Designing a minibinder for the phosphocarrier protein HPr

The binder covers a largely nonpolar patch on HPr, a phosphocarrier protein from Corynebacterium. A short target helix presents leucine, methionine and alanine side chains, a second helix lies alongside, and the surrounding loops carry serines and acidic residues.

Target sequence: MATQHVHVGSKVGIHARPASVIAERASRFQEEILIELIDSPEPDNEPADASSTLMLMALGAGYGDEVTITSTNAVAVEQIAQLIAQDLSD

Starting binder, a minibinder with three helices: MSERRRRLMERALRKLEKRFERMSEDELEDFLRDLEENMDPDSLDEFAALYAVAARVLERKRNQ

This is the structural model for those sequences.
């Protein structure tokens, strides 16, 4: 089980476009990739499946928020972490 | 799609609906516009579900 922590690099947070980019890349892996928002102010903060645009948006991660990426595939964790850290708002 | 994933999707959608309730009308309109422009067509089922919820909340706000 591989785990990495990153800060959200997209200035708008994980909204429609960043979430779609992340989900498309995550969908290329067969292994489940989970993303959790660290220190969420919401009491029902559940992990998001990185291959789901809707679950990513529901996570509520804004610019600069720290998230945890977890998967059995270490390459997937690295690639998704790199995407989350980029500003995908462009 | 598995039963577990469907339930997680439903919970995510309810969480987003509660967030939409707290948004201003202008913020929600901007959200819908961004969704239309930026969501990947390969996610059509998720798009339709999310759009329907956001549009319903917006309509209710406009009728207050």
């Amino acid at each position: 089980m591989a785990t990495q922590h990153v800060h959200v690099g997209s200035k708008v947070g994980i909204h429609a476009r960043p979430a779609s980019v992340i989900a498309e890349r995550a969908s290329r892996f067969q292994e489940e990739i989970l993303i959790e928002l660290i220190d969420s102010p919401e009491p029902d903060n559940e992990p998001a499946d990185a291959s789901s645009t809707l679950m990513l948006m529901a996570l509520g991660a804004g610019y600069g928020d720290e998230v945890t990426i977890t998967s059995t595939n270490a390459v997937a964790v690295e690639q998704i972490a790199q995407l989350i850290a980029q500003d995908l708002s462009d | 799609m598995s039963e577990r994933r469907r339930r997680l999707m439903e919970r995510a959608l309810r969480k987003l609906e509660k967030r939409f309730e707290r948004m201003s009308e202008d913020e929600l309109e901007d959200f819908l516009r961004d969704l239309e422009e930026n969501m990947d067509p390969d996610s059509l089922d998720e798009f339709a579900a999310l759009y329907a919820v956001a549009a319903r909340v917006l309509e209710r706000k406009r009728n207050q």

All structures and binding outcomes here are computed predictions, and none is measured in an experiment. Each mutant is made from, and compared with, the best design so far, called the baseline. Mutations are always in the binder.

Should the mutant with Leu35→Arg and Asn38→Met be considered a downgrade from the starting baseline?

Result: Yes, a large predicted downgrade. In binder helix 2, Leu35 grazes target Ala16 and Met57, while Asn38 rests against target Ala16 and Arg17. Neither replacement holds a steady contact. A charge may be unwelcome beside these nonpolar residues, but the effects of the two mutations cannot be separated. The baseline stays.

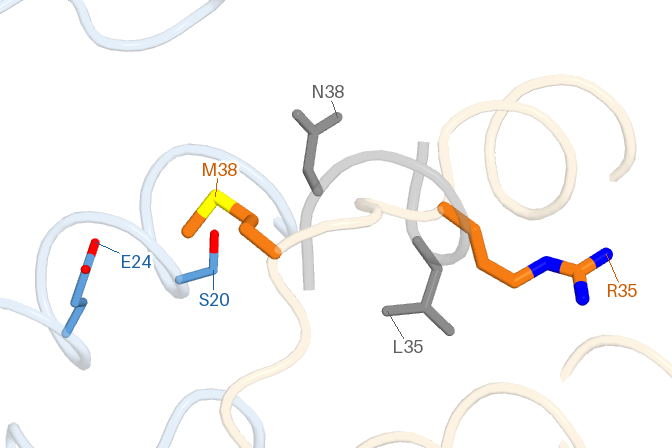
Leu35→Arg and Asn38→Met near target Ser20 and Glu24, with the old binder laid onto the new pose, old side chains gray, new ones orange and target residues blue. Dashes in these pictures mark polar contacts in a single prediction; the text counts only contacts that most of the models share.

What is the effect of Pro41→Arg on predicted binding?

Result: Positive. This position lies in a binder loop, and neither proline nor arginine stays in touch with the target, so the contacts do not explain the gain. Removing proline's rigid ring may let the loop settle differently. Arg41 joins the baseline.

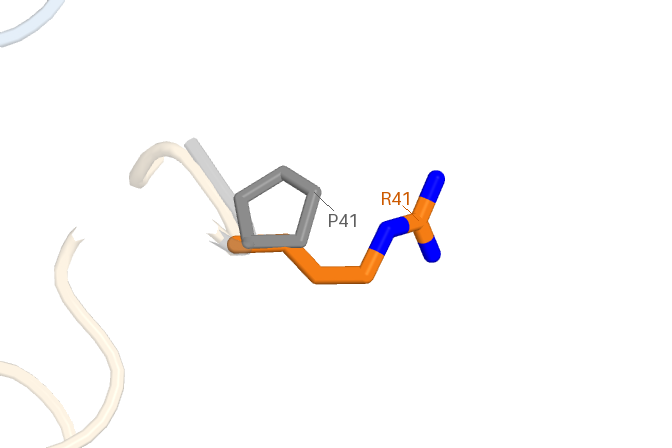
Pro41→Arg, with no target residue close enough to be drawn.

Is the mutant with Phe31→Val and Leu35→Phe worse at binding than the baseline?

Result: Yes, it is predicted to be far worse. In the current baseline, both helix 2 residues lean on target Met57. The smaller Val31 loses that contact, while Phe35 keeps it and adds target Ala16. Elsewhere, binder Arg19 and Arg22 lose their salt bridges to target Glu42, and binder Asn38 leaves target Ala16. An aromatic ring one turn along does not seem to substitute for the original arrangement. Neither mutation is kept.

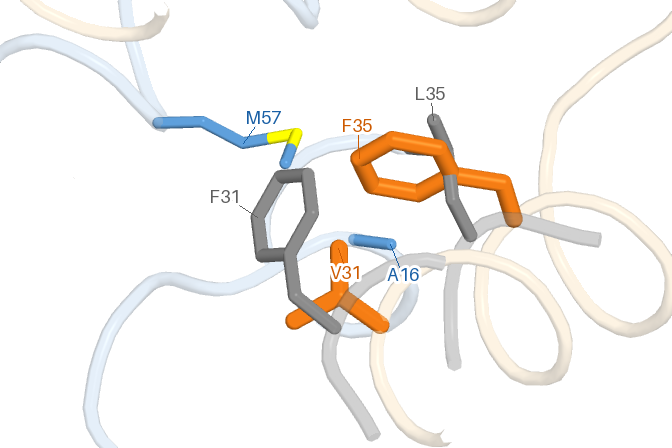
Phe31→Val and Leu35→Phe with target Ala16 and Met57.

Is the Arg5→Met mutant better, worse or the same as the baseline?

Result: Much worse, by prediction. Binder Arg5, in helix 1, forms a salt bridge with target Asp49, whereas the uncharged methionine lies against target Met55. Also lost are binder Lys15's salt bridge to target Glu42, binder Met39's contact with target Thr53, and binder Glu46's hydrogen bond to the backbone of target Leu54. This wider loosening may matter more than the missing charge itself. Arg5 stays.

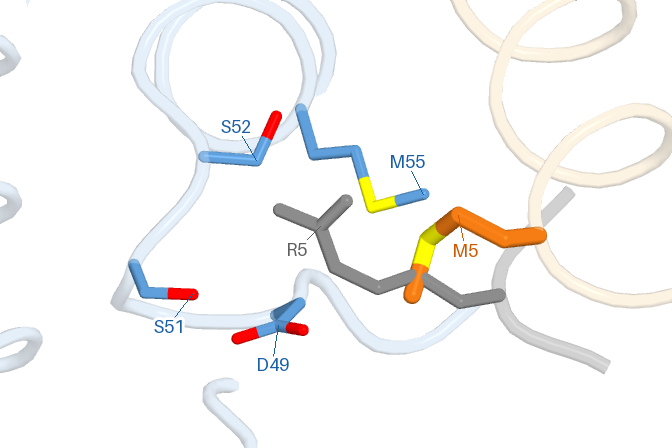
Arg5→Met with target Asp49, Ser51, Ser52 and Met55.

Do Leu8→Arg and Leu16→Met together bring stronger binding than the baseline's?

Result: Yes, stronger binding is predicted. In binder helix 1, Leu8 touches only target Met55. Arg8 retains that contact, reaches target Leu34 and forms a salt bridge with target Glu32. Its hydrocarbon stem and charged tip plausibly suit this border between nonpolar and acidic surface. Binder Met16 keeps the leucine's contact with target Ala58 but gives up target Leu54, and binder Arg5 gains a hydrogen bond to target Ser51. The credit belongs to the pair, and both mutations enter the baseline.

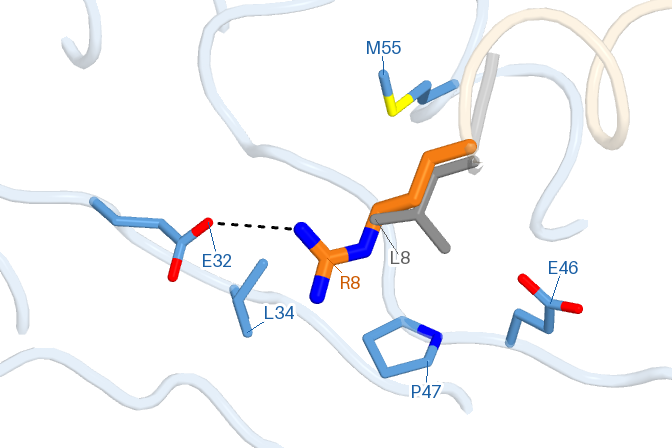
Leu8→Arg with target Glu32, Leu34, Glu46, Pro47 and Met55.

Should the Ala55→Thr mutant count as a downgrade from the baseline?

Result: No, the prediction is essentially a lateral move. Neither side chain at this helix 3 position has a lasting contact with the target, which probably explains why a little extra bulk and polarity makes no clear difference. The baseline retains alanine.

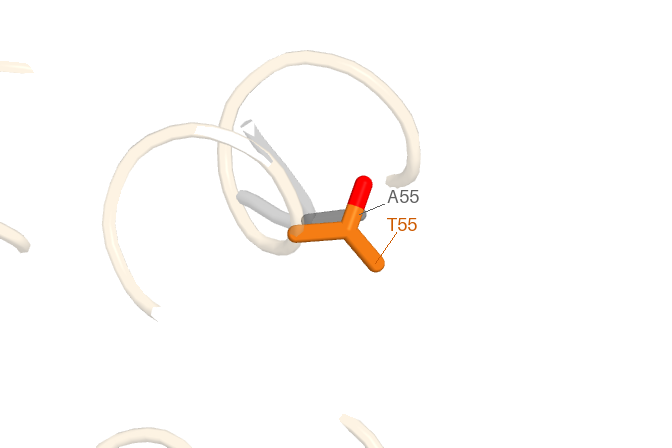
Ala55→Thr, with no target residue near enough to show.

How do Arg4→Asn and Asn38→Trp together affect predicted binding?

Result: Negatively, and by a wide margin. In binder helix 1, the short, neutral Asn4 loses arginine's salt bridge to target Glu32. In helix 2, Asn38 sits against target Ala16 and Arg17 and makes a backbone hydrogen bond to target Ser20, but the bulky tryptophan keeps only Arg17. Several other contacts come and go. Lost charge pairing, a poor fit for the ring or both could be responsible, and the pair is dropped.

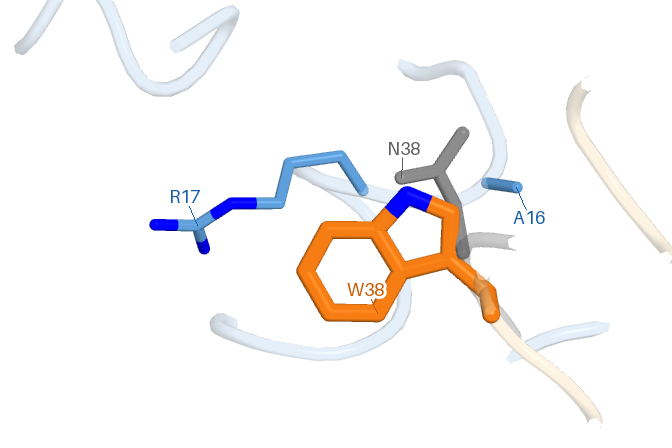
Asn38→Trp with target Ala16 and Arg17.

Does the mutant with Leu35→Met and Asp40→Leu bind worse than the baseline?

Result: Yes, far worse in the prediction. Binder position 35 lets go of target Met57, and loop position 40 loses its backbone hydrogen bond to target Ser20. Nearby, binder Asn38 and Met39 part from target Ser20 and Thr53 respectively, and binder Arg41 comes close to the similarly charged target Arg17. The loop appears to be unsettled, though either mutation could be the cause. Neither is carried forward.

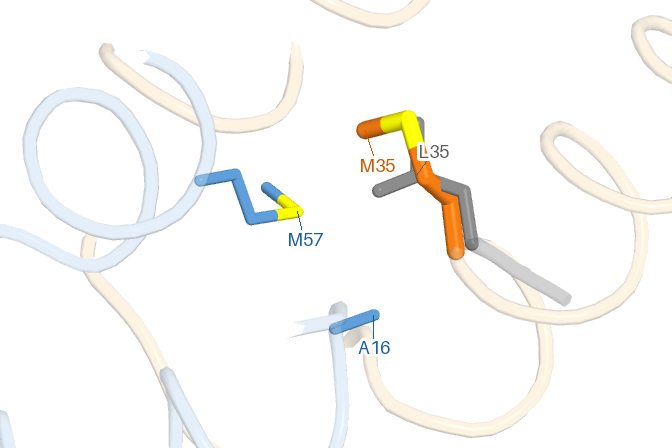
Leu35→Met with target Ala16 and Met57.

Is the mutant with Ala12→Leu and Asp40→Ser better, worse or the same as the baseline?

Result: Worse, with a large predicted loss. Binder Ala12, in helix 1, sits against target Met55, and leucine extends to target Ala58 as well. However, binder Arg5 loses target Asp49 and Ser51, and binder Arg8 loses target Glu32. Ser40 also lacks the loop's backbone hydrogen bond to target Ser20. Extra bulk may push helix 1 away from its polar partners, although this pair cannot establish that. The baseline is unchanged.

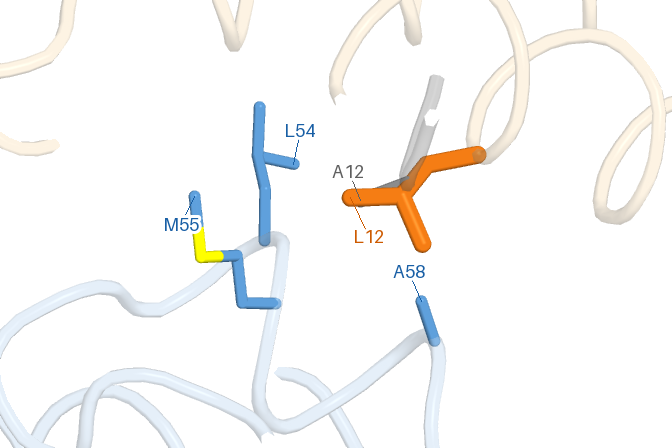
Ala12→Leu with target Leu54, Met55 and Ala58.

Do Leu35→Ala and Glu46→His bring about stronger binding?

Result: No, predicted binding weakens sharply. Binder Glu46, in helix 3, nestles against target Ser52 and Leu54, hydrogen bonding to Ser52 and to the backbone of target Thr53 and Leu54. A carboxylate suits the start of a helix, where backbone NH groups lack partners. Histidine only brushes this site. Binder Ala35 also loses the leucine's contact with target Met57, so both mutations may contribute. Both are discarded.

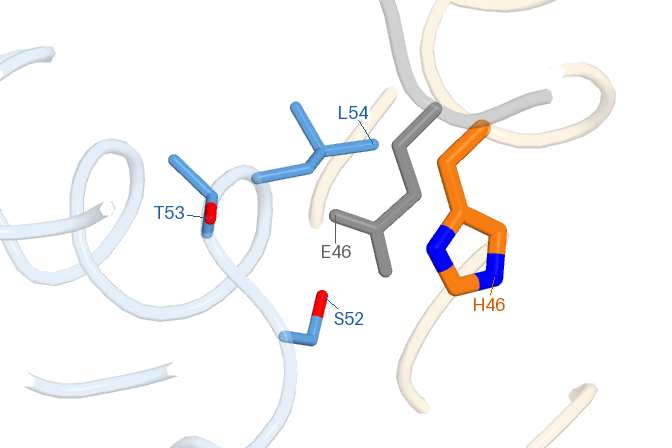
Glu46→His with target Ser52, Thr53 and Leu54.

Should Arg5→Ser be considered a downgrade from the baseline?

Result: Yes, a steep one is predicted. The short serine loses arginine's links to target Asp49 and Ser51 and scarcely reaches target Met55. Binder Arg8 and Leu35 also slip off target Leu34 and Met57 respectively. Serine seems to offer too little packing to make up for the polar contacts it removes, and Arg5 remains.

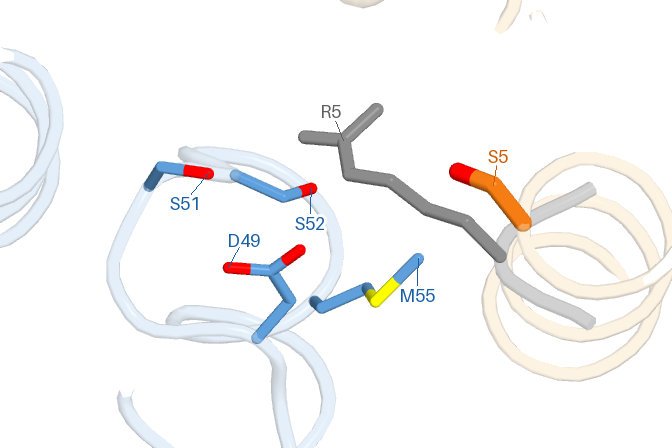
Arg5→Ser with target Asp49, Ser51, Ser52 and Met55.

What is the effect of Glu46→Met on predicted binding?

Result: Negative, strongly so. Methionine lies against target Thr53 and Leu54 but makes none of glutamate's hydrogen bonds. New packing by binder Ala12 and Phe47 comes with lost contacts at binder Arg8, Leu35 and Asn38. As a single mutation, this supports the inference that the start of the target helix needs a good hydrogen bond acceptor more than nonpolar cover. The binder keeps Glu46.

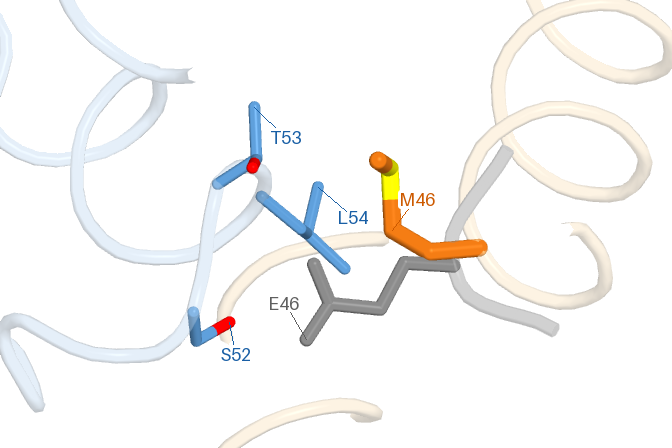
Glu46→Met with target Ser52, Thr53 and Leu54.

Is the Ala12→Phe mutant worse at binding than the baseline?

Result: Yes, its computed binding is far worse. Like leucine earlier, phenylalanine touches target Ala58 in addition to Met55. The binder shifts on the target, however, with its Met9 leaving target Leu54 and its Lys15 losing the links to target Glu42 and the Ala58 backbone. Both larger residues fit the idea that helix 1 lies too close here to accommodate bulk. Ala12 stays.

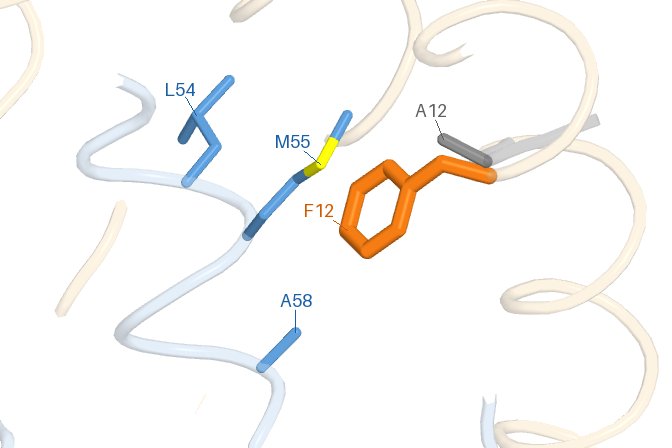
Ala12→Phe with target Leu54, Met55 and Ala58, the old binder laid onto the new pose.

Is the Asp34→Gly mutant better, worse or the same as the baseline?

Result: Worse, as modelled. Binder Asp34, in helix 2, only skims target His15 and Ala16, and glycine skims just Ala16, so direct contacts explain little. Glycine's flexibility may weaken the helix and disturb the following loop, where binder Met39 and Asp40 lose target Thr53 and Ser20 respectively. The mutation is not kept.

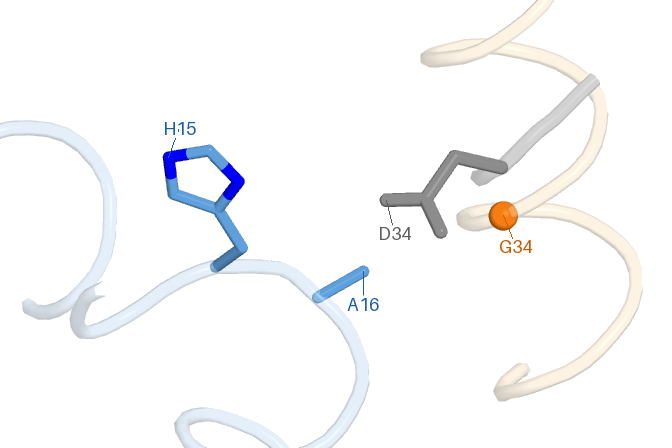
Asp34→Gly with target His15 and Ala16.

Does Arg22→His bring stronger binding than the baseline's?

Result: No, binding is predicted to weaken. Binder Arg22, in helix 1, forms a salt bridge with target Glu42. Histidine, shorter and mostly uncharged, finds no steady partner. Binder Leu35 and Asp40 also lose their target contacts. Reach and positive charge both seem useful beside this acidic loop, and Arg22 stays.

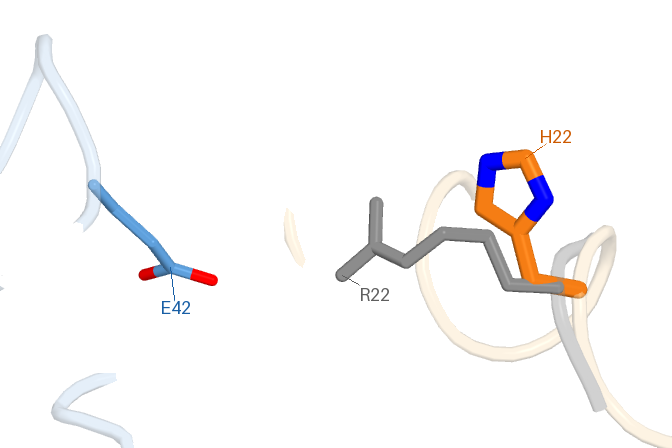
Arg22→His with target Glu42.

Should the Arg5→Leu mutant be regarded as a downgrade from the baseline?

Result: No, it is essentially a lateral move in predicted binding. Leucine trades arginine's polar links to target Asp49 and Ser51 for packing against target Asp49 and Met55. Among other changes, binder Ala12 gains target Leu54 and binder Met39 loses target Thr53. The salt bridge thus appears replaceable by suitable packing, although the contacts do not fully explain why leucine fares so much better than methionine. With no clear gain, the baseline keeps Arg5.

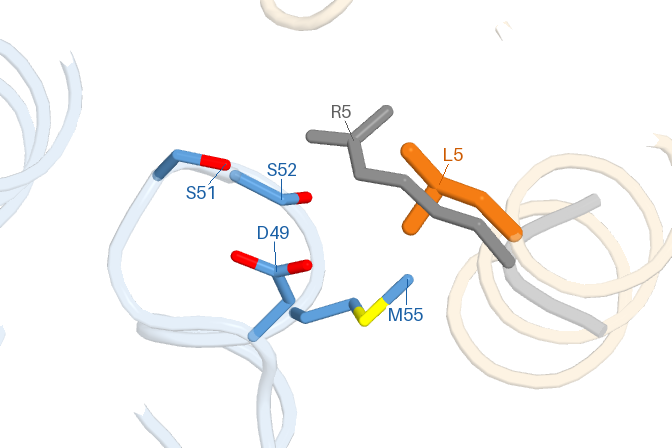
Arg5→Leu with target Asp49, Ser51, Ser52 and Met55.

What is the effect of Met16→Arg on predicted binding?

Result: Negative, severely so. Binder Met16, in helix 1, rests on target Ala58. With arginine there, the binder cannot be placed reliably on the target, so no new contacts can be described. Since leucine and methionine are both accommodated, a likely cause is the cost of burying a charge against nonpolar surface. Met16 is retained.

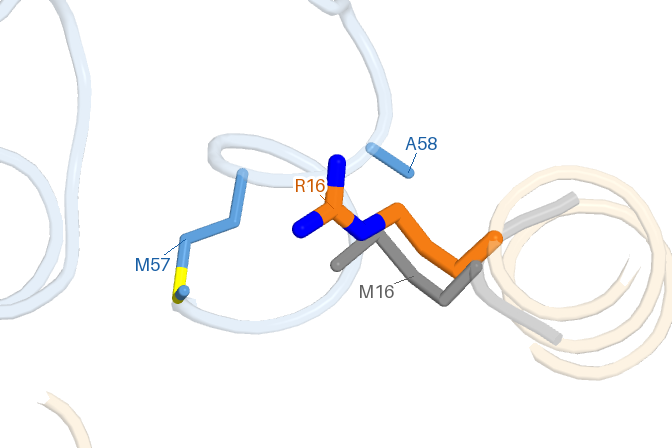
Met16→Arg with target Met57 and Ala58.

The best design overall carries Pro41→Arg, Leu8→Arg and Leu16→Met. It is predicted to bind far better than the starting binder, and its interface is modelled with confidence.

Final sequence: MSERRRRRMERALRKMEKRFERMSEDELEDFLRDLEENMDRDSLDEFAALYAVAARVLERKRNQ

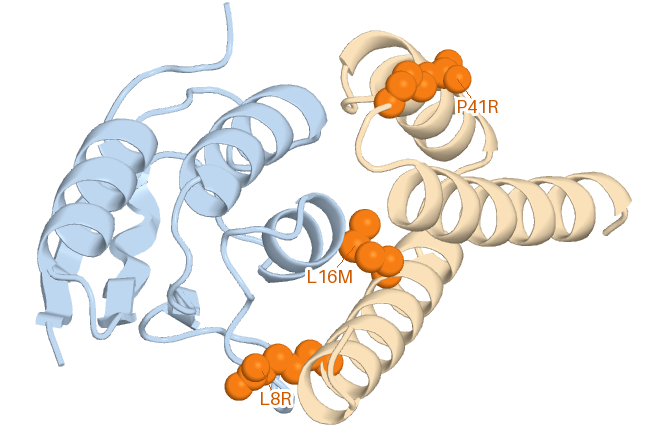
The whole final complex, with the target pale blue, the binder pale orange and the side chains that differ from the start as orange spheres.

The predictions favor a binder that covers target Leu54, Met55, Met57 and Ala58 with closely fitting nonpolar side chains, here binder Met9, Ala12, Leu13, Met16, Phe31, Leu35 and Leu50. Position 12 does best small, and position 16 uncharged. Around that center, they favor long, positive side chains on helix 1: binder Arg4 and Arg8 for target Glu32, binder Arg11 for target Glu46, and binder Lys15, Arg19 and Arg22 for target Glu42. Binder position 5, facing target Asp49, accepts arginine or leucine but fares poorly with methionine or serine.

The predictions also favor glutamate at binder position 46, hydrogen bonding to target Ser52 and the adjoining backbone, and arginine over proline at binder position 41. Binder Asn38 and Asp40 seem worth keeping near target Ser20, although the evidence for them, as for binder positions 4, 8, 31 and 35, comes only from paired mutations. The changes to avoid in the binder are bulk at position 12, a buried charge at 16, loss of the salt bridge at 22, glycine at 34 and loss of the hydrogen bonds at 46.